Biochemist: The target is the medium chain of glyceraldehyde dehydrogenase (cutB) from Sulfolobus acidocaldarius: MYPPEFSYVRAESLQEALKFLEGNDNTRPLAGGQSLIPMLKLRVLSPDYILDINRLNELNYVKTSLNGVSIGALTRYHDILSNDIVKSKVPLMHHATRTIGDMQVRNMGTIGGAISNADPASDMPVVLTALNATIILSSASGSRSVKALDFFKGPFTTDTNKGELVTQIEVPVLDGYKTVYKKVVRRAGDYALASVALAIKLKGNEIEDIKLAYGGVHDKPFRAMEVEKNVIGKKLNDDLVKDIASKVSSQINPPSDHRGSSWYRREVVKVLTMKAFKEVA

The starting binder is a nanobody: QVQLVESGGGVVQPGRSLRLSCAASGFTFSDYYMGWYRQAPGKQRELVAWIYGNSGSTYYADSVKGRFTISRDNSKNTMYLQMNSLKPEDTAVYYCARGDWSLPDYFDYWGQGTQVTVSS

A model of the two together, with the target as the first chain:
Amino acid sequence: MYPPEFSYVRAESLQEALKFLEGNDNTRPLAGGQSLIPMLKLRVLSPDYILDINRLNELNYVKTSLNGVSIGALTRYHDILSNDIVKSKVPLMHHATRTIGDMQVRNMGTIGGAISNADPASDMPVVLTALNATIILSSASGSRSVKALDFFKGPFTTDTNKGELVTQIEVPVLDGYKTVYKKVVRRAGDYALASVALAIKLKGNEIEDIKLAYGGVHDKPFRAMEVEKNVIGKKLNDDLVKDIASKVSSQINPPSDHRGSSWYRREVVKVLTMKAFKEVA
Amino acid sequence: QVQLVESGGGVVQPGRSLRLSCAASGFTFSDYYMGWYRQAPGKQRELVAWIYGNSGSTYYADSVKGRFTISRDNSKNTMYLQMNSLKPEDTAVYYCARGDWSLPDYFDYWGQGTQVTVSS
């Protein structure tokens, strides 16, 4: 049995980290403590290098911006949860962060680490997909933007190219929307069976706009775009919500695993959808 | 009982092709994402490719992208790896694995492997 073999390197600046990534293949950035520890136990994902970026304080921020709220990739969940800008301007993200694990997970987890890991059961990818947030990828040669709808490619797979690092997330402020995030776990401390992020704008009782995304029930965060388009202009009522829940349940592709079957996850999605709409109605 | 049985390995010259198969039984195959891994002598196992569920979303390691194609036939409970333009660096034991992303190891069952040797 081979122990994991890797070299540990600590970057002191963003430029140093990006230069290292450009020059060294098979490097896994370390952001926070928890998102990489299970990866180091996976014998099939053994990096040659662990690049510790935790000292890049320039990536730890929450600021207002022209396009909404800018969040540095190393911002901890704990800091997001307690941040007044996030609480007031991006309540969907605030609510989702409140559902994340225990205090240790929130203290060590980062938004950039979570979305770079792209665990299908993770909460933040679902929120960012609902908001269609902009993800900034930096390399030694420059930076580029990717929308969340294009960023998550499948289980543990993102649109990140060789030598790139997620450095910033830009989230829109959705004035006049009601938002809710809900998830179901089999027991406290377990990964989610399913989750839903809902942002809805109502004119009276009519749906003016809606953003509806699901986690844990597809190979990547599922945005129910067909359902969203079909319900614009309709009156929000119990019959419409039942139809939405049924349609989404038929369109997802949930896995089976030791927590629950594909069939069970479809039933959970129906219940979550109805509960989410009840809260915003 | 879950069983994963690889076949199709062999000895080939560089530039040639092989097709690996993984026959699965004992579970609802279409509900699970599946992966191919390989282990060269003296190295740890590495991900080669993944394929998801019914929709067949696929992903490849950089070292094989453009040369290898993963596929599945859910009606036959079988996953495939088409390996084109083989190189000596592709020499390894190739393993079929059933995915479970809720586990720390990201898979719960593992085949016995099939040897692929690429040499002159």

How does it sit?

Structural biologist: Numbering each chain sequentially, its CDR1 residues Asp31 and Tyr32 meet target Ser256. In CDR2, Tyr52 lies against target Pro155, His218 and Asp219, and Ser57 hydrogen-bonds to that aspartate. In CDR3, Asp100 and Ser102 hydrogen-bond to target His258, Trp101 touches target Pro120, Pro155 and Pro255, and Tyr106 meets target Leu42 and Phe156. All the structures and effects we discuss are computed predictions, plausible but unverified by measurement.

Biochemist: Would Tyr59Leu + Trp101Ile + Pro104Phe + Phe107Ile be worth keeping in the binder?

Structural biologist: Not especially; predicted binding barely changes, so the starting design stays. The pose shifts, and Phe104 gains a broad contact including target Pro38, Met39, Leu40 and Phe156. Leu59 trades target Thr157 for Leu40, while Ile101 leaves target Pro155 but bonds through its backbone to Asp257. Ile107 has no lasting contact, and binder Tyr52 loses some packing, so gains and losses may cancel.

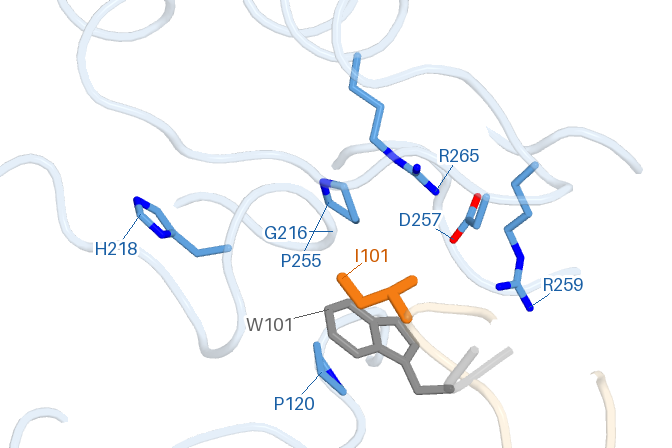
Trp101Ile, with the old side chain gray, the new one orange and target residues, including Pro120, Pro255 and Asp257, blue. Each close-up shows one of several predicted models, with close polar atoms joined by dashes; some don't hold up in repeat predictions, and the text doesn't count them.

Biochemist: Where does Gly53Pro + Asn54Ser + Ser55Gly + Gly99Ser land relative to the starting design?

Structural biologist: Slightly above it in the predictions, becoming the best design so far. Pro53 rests against target Pro255, and in the shifted pose binder Tyr33 reaches target Pro155 and Pro255. The other new residues make little or no contact. Proline may help by adding nonpolar surface and stiffening CDR2, but its contribution isn't isolated.

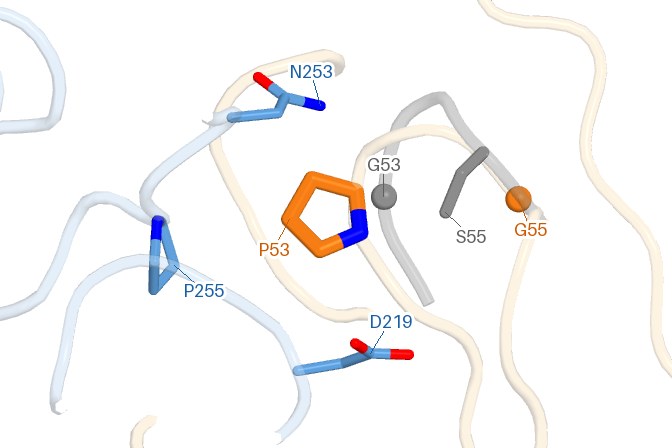
Gly53Pro + Ser55Gly, with target Asp219, Asn253 and Pro255.

Biochemist: How does Ser54Asp + Ser99Gly affect the bound state?

Structural biologist: It is predicted to be greatly destabilised, and the mutant is dropped. Ser54 only grazed target Asn253, and Ser99 had no stable partner. No reliable pose emerges for the mutant, so contacts can't explain the loss.

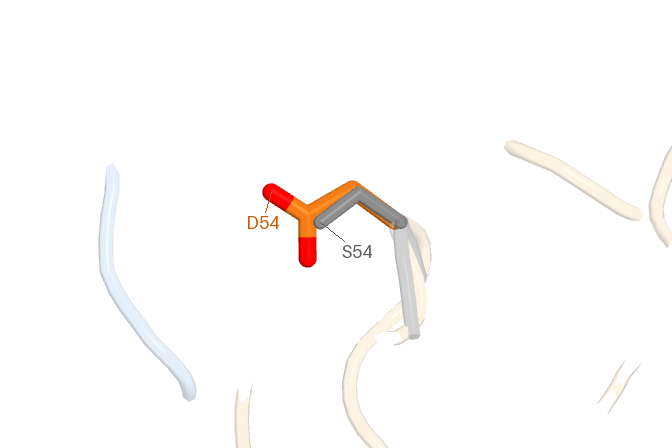
Ser54Asp, with the old binder laid onto the new pose and no target residue close enough to draw.

Biochemist: Is Ser54His + Trp101Ile expected to enhance or reduce affinity?

Structural biologist: It is expected to do neither, so it isn't kept. His54 makes fuller contact with target Asn253 than serine did, while Ile101 exchanges target Pro155 and Phe156 for Pro120. The pose moves, bringing binder Gln39 and Gln44 to target Tyr2 and taking binder Trp50 off Pro155, apparently an even trade.

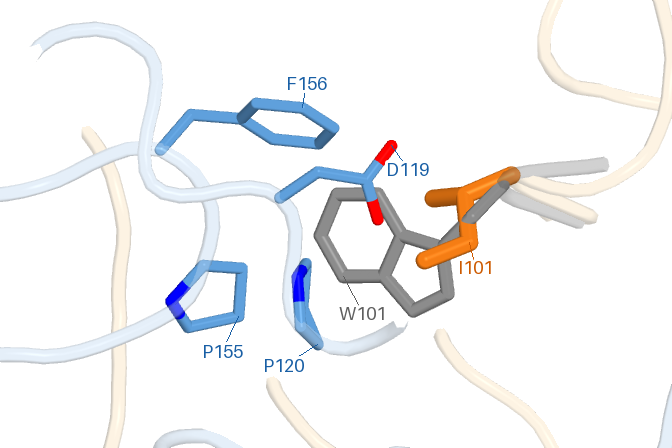
Trp101Ile, with target Asp119, Pro120, Pro155 and Phe156.

Biochemist: Would Tyr59Trp + Ser99Gly + Trp101Leu be worth adopting?

Structural biologist: Not really; modelled binding is about the same, and the best design so far stands. Trp59 reaches target Leu40, where tyrosine only brushed Thr157, and position 99 still lacks a steady contact. Leu101 touches target Pro155 and Phe156 as tryptophan did, suggesting that a smaller hydrophobic residue suffices there.

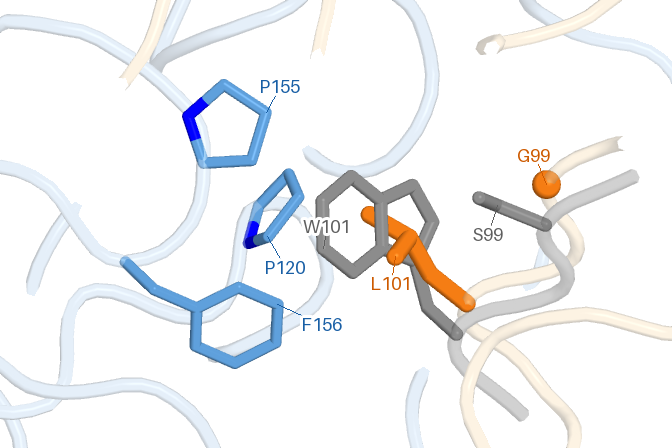
Trp101Leu + Ser99Gly, with target Pro120, Pro155 and Phe156.

Biochemist: Where does Tyr52Asn + Tyr106Ile fall against the best design so far?

Structural biologist: Far below it, by prediction, so both tyrosines stay. Tyr52 both packed against and hydrogen-bonded to target His218, Asp219 and Asn253, while Tyr106 touched target Leu40. The smaller replacements probably can't fill those spaces, but the mutant's pose is too uncertain to say, and either mutation could be responsible.

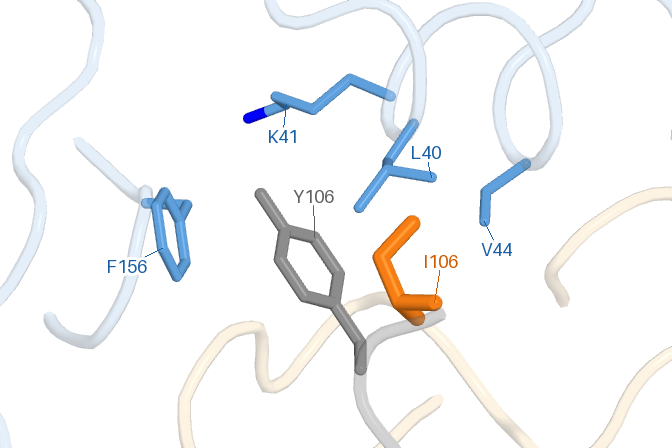
Tyr106Ile, with target Leu40, Lys41, Val44 and Phe156.

Biochemist: What does Ser99Gly + Trp101Leu + Tyr106Trp do to the bound state?

Structural biologist: The modelled complex is stabilised, making this the best design so far. Where tyrosine met target Leu40, Trp106 spreads across Lys41, Val44, Leu45 and Phe156. Leu101 keeps target Phe156 but not Pro155, and Gly99 has no regular partner. Those two mutations brought no gain alongside Tyr59Trp, so Trp106 is the likeliest contributor, its larger ring plausibly suiting this mostly nonpolar patch.

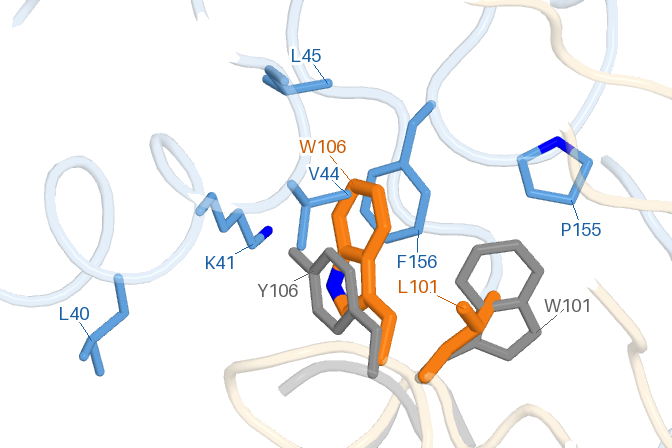
Tyr106Trp + Trp101Leu, with target Leu40, Lys41, Val44, Leu45, Pro155 and Phe156.

Biochemist: Should Ser57Thr raise or lower affinity?

Structural biologist: It is expected to lower it slightly, so serine stays. Threonine retains the hydrogen bond to target Asp219 but no longer nestles against it, and binder Trp106 loses target Leu45. The extra methyl group may hinder a close approach.

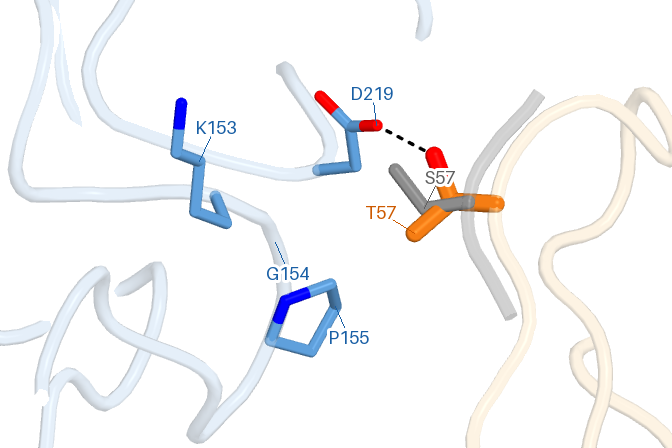
Ser57Thr, with target Lys153, Gly154, Pro155 and Asp219.

Biochemist: Is Leu101Phe + Ser102Asn worth keeping?

Structural biologist: No, predicted binding declines. Phe101 adds target Pro155 to its Phe156 contact. Asn102 gives up serine's hydrogen bond to target His258 and bonds to Asp257 and Arg259 instead. The histidine bond may be the more valuable, although this pair doesn't separate the mutations.

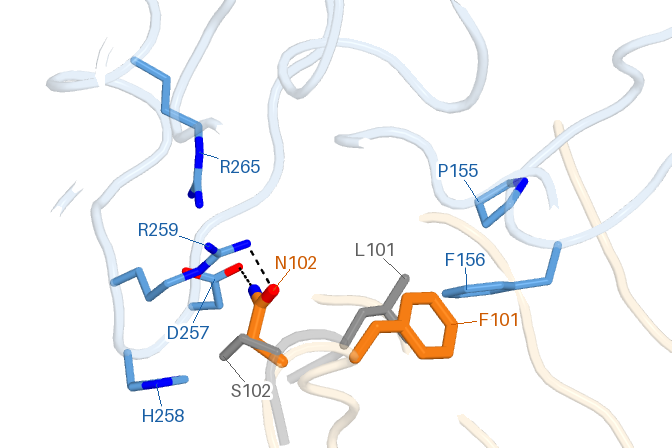
Ser102Asn + Leu101Phe, with target residues including Pro155, Phe156, Asp257, His258 and Arg259.

Biochemist: How does Ser54Arg + Leu103Phe compare with the best design so far?

Structural biologist: It is predicted to land slightly above, and takes its place. Serine scarcely reached target Asn253, whereas Arg54 hydrogen-bonds to it and to the backbone of Pro254, despite the like charge of target Arg266 nearby. Phe103 lies against target His258, as leucine did. Binder Pro53 also gains a backbone hydrogen bond to Asn253, and binder Tyr52 meets target Pro155.

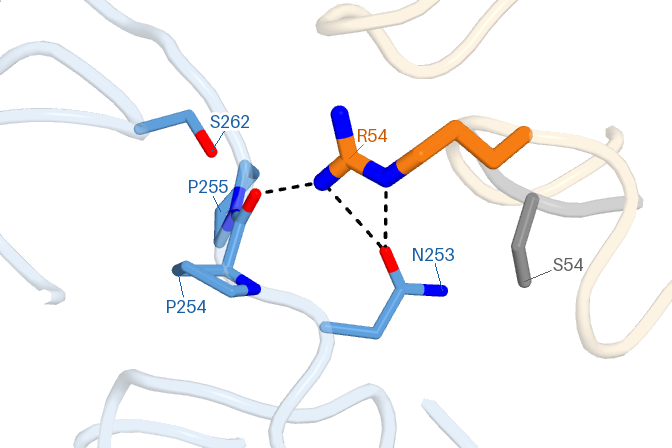
Ser54Arg, with target Asn253, Pro254, Pro255 and Ser262.

Biochemist: How would you characterise the bound state with Arg54Ser + Ser102Thr + Phe103Leu?

Structural biologist: Destabilised in the prediction, so the mutant is set aside. The hydrogen bonds from binder Arg54 and Pro53 disappear. Thr102 still bonds to target His258, and Leu103 still touches it. That points toward position 54, without clearing the other mutations.

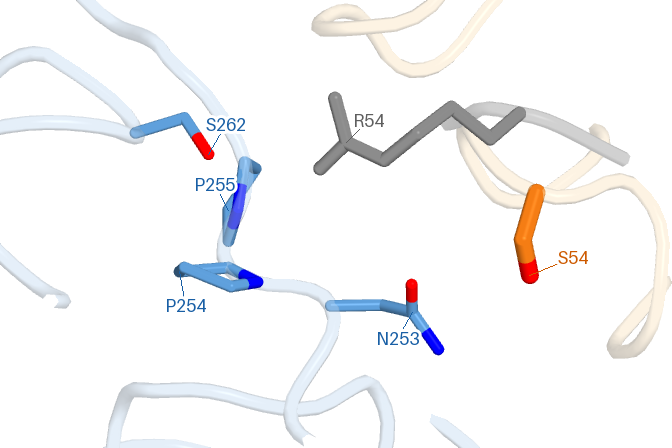
Arg54Ser, with target Asn253, Pro254, Pro255 and Ser262.

Biochemist: Is Arg54Ser + Phe103Leu + Asp105Ser affinity-enhancing or affinity-reducing?

Structural biologist: It is expected to be reducing, and isn't carried forward. The same CDR2 bonds go, along with binder Tyr52's bond to the backbone of target His218. Ser105 also forfeits aspartate's salt bridge to target Arg43 and merely skims Val44. Any of these losses could contribute.

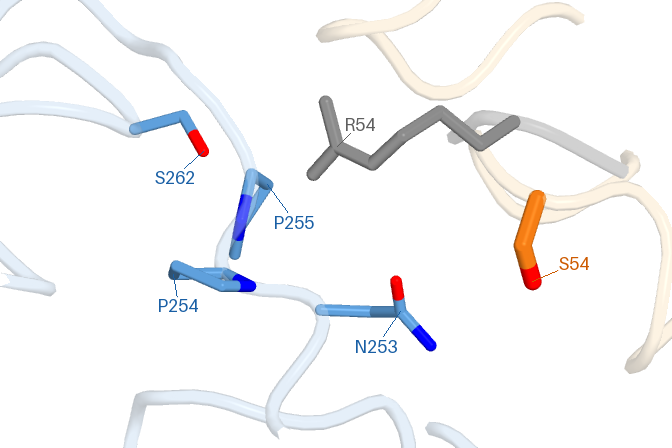
Arg54Ser, shown beside target Asn253, Pro254, Pro255 and Ser262.

Biochemist: Would Leu101Phe alone be worth adopting?

Structural biologist: Not especially; computed binding hardly moves, so leucine stays. The ring touches target Pro155 as well as Phe156, to no evident benefit. This makes Ser102Asn the likelier cause of the earlier decline with Leu101Phe, though the background differs.

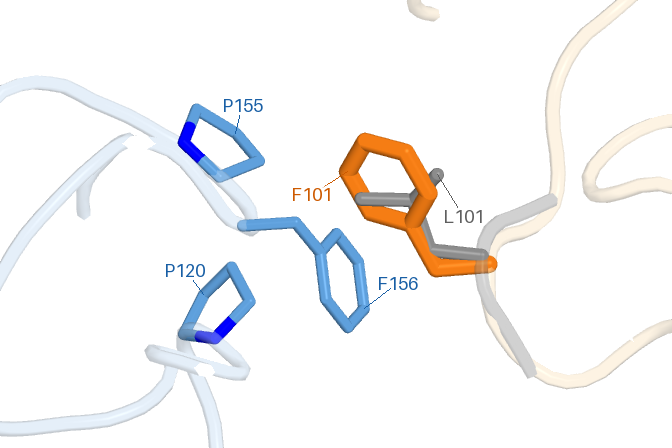
Leu101Phe, with target Pro120, Pro155 and Phe156.

Biochemist: Where does Arg54Ser + Leu101Phe land?

Structural biologist: Below the best design so far in the predictions, so it isn't kept. Phe101 reaches target Pro120, Pro155 and Phe156, and binder Lys43 gains a salt bridge to target Glu5, but the Arg54 and Pro53 hydrogen bonds vanish again. Since Leu101Phe alone is neutral, losing arginine appears to be the cost, perhaps because serine is too short to make its bonds.

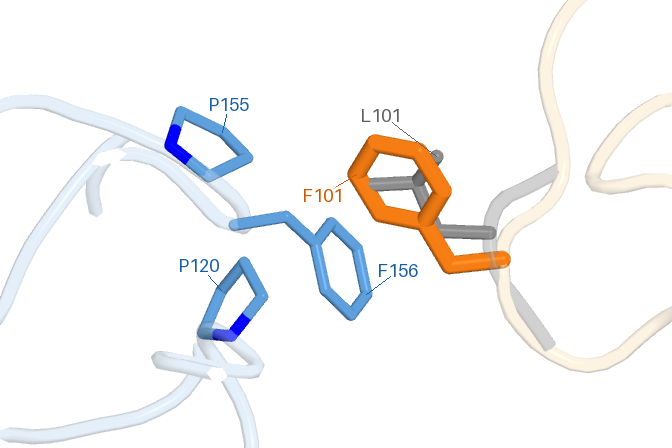
Leu101Phe, shown beside target Pro120, Pro155 and Phe156.

Biochemist: Which design is best overall?

Structural biologist: The one carrying Gly53Pro + Asn54Arg + Ser55Gly + Trp101Leu + Leu103Phe + Tyr106Trp, with position 99 back at glycine. It is predicted to bind far better than the start, with moderate confidence in its interface. Its sequence is: QVQLVESGGGVVQPGRSLRLSCAASGFTFSDYYMGWYRQAPGKQRELVAWIYPRGGSTYYADSVKGRFTISRDNSKNTMYLQMNSLKPEDTAVYYCARGDLSFPDWFDYWGQGTQVTVSS

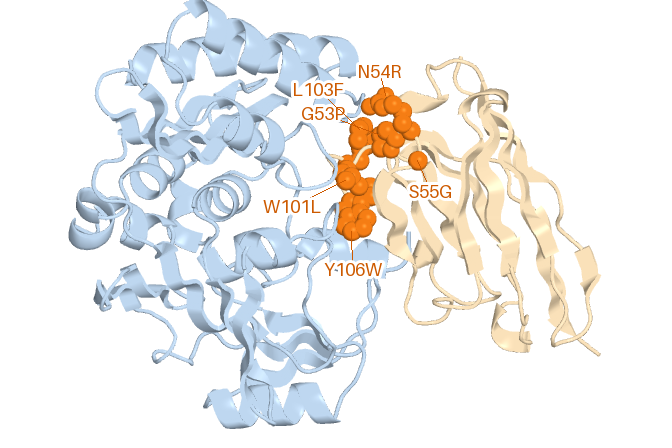
The whole final complex, with the target pale blue, the binder pale orange and side chains that differ from the start as orange spheres.

Biochemist: So what does this target want from a binder?

Structural biologist: The predictions favor aromatic packing combined with hydrogen bonds to its loops. In CDR2, that means Tyr52 against target His218, Asp219 and Asn253, Pro53 on target Pro255, a long donor like Arg54 reaching target Asn253 and Pro254, and a small Ser57 beside target Asp219. In CDR1, Asp31 holds target Ser256, though no mutant tests it.

In CDR3, they favor a large aromatic, Trp106, over target Lys41, Val44 and Phe156, while position 101 accepts several hydrophobic side chains. Asp100, Ser102 and Phe103 gather around target His258, and Asp105 pairs with target Arg43.

They disfavor returning position 54 to serine, probably asparagine at 102 and, mildly, threonine at 57. Aspartate at 54 and smaller residues at 52 and 106 are also best avoided, although those large predicted losses come from paired mutations with uncertain poses.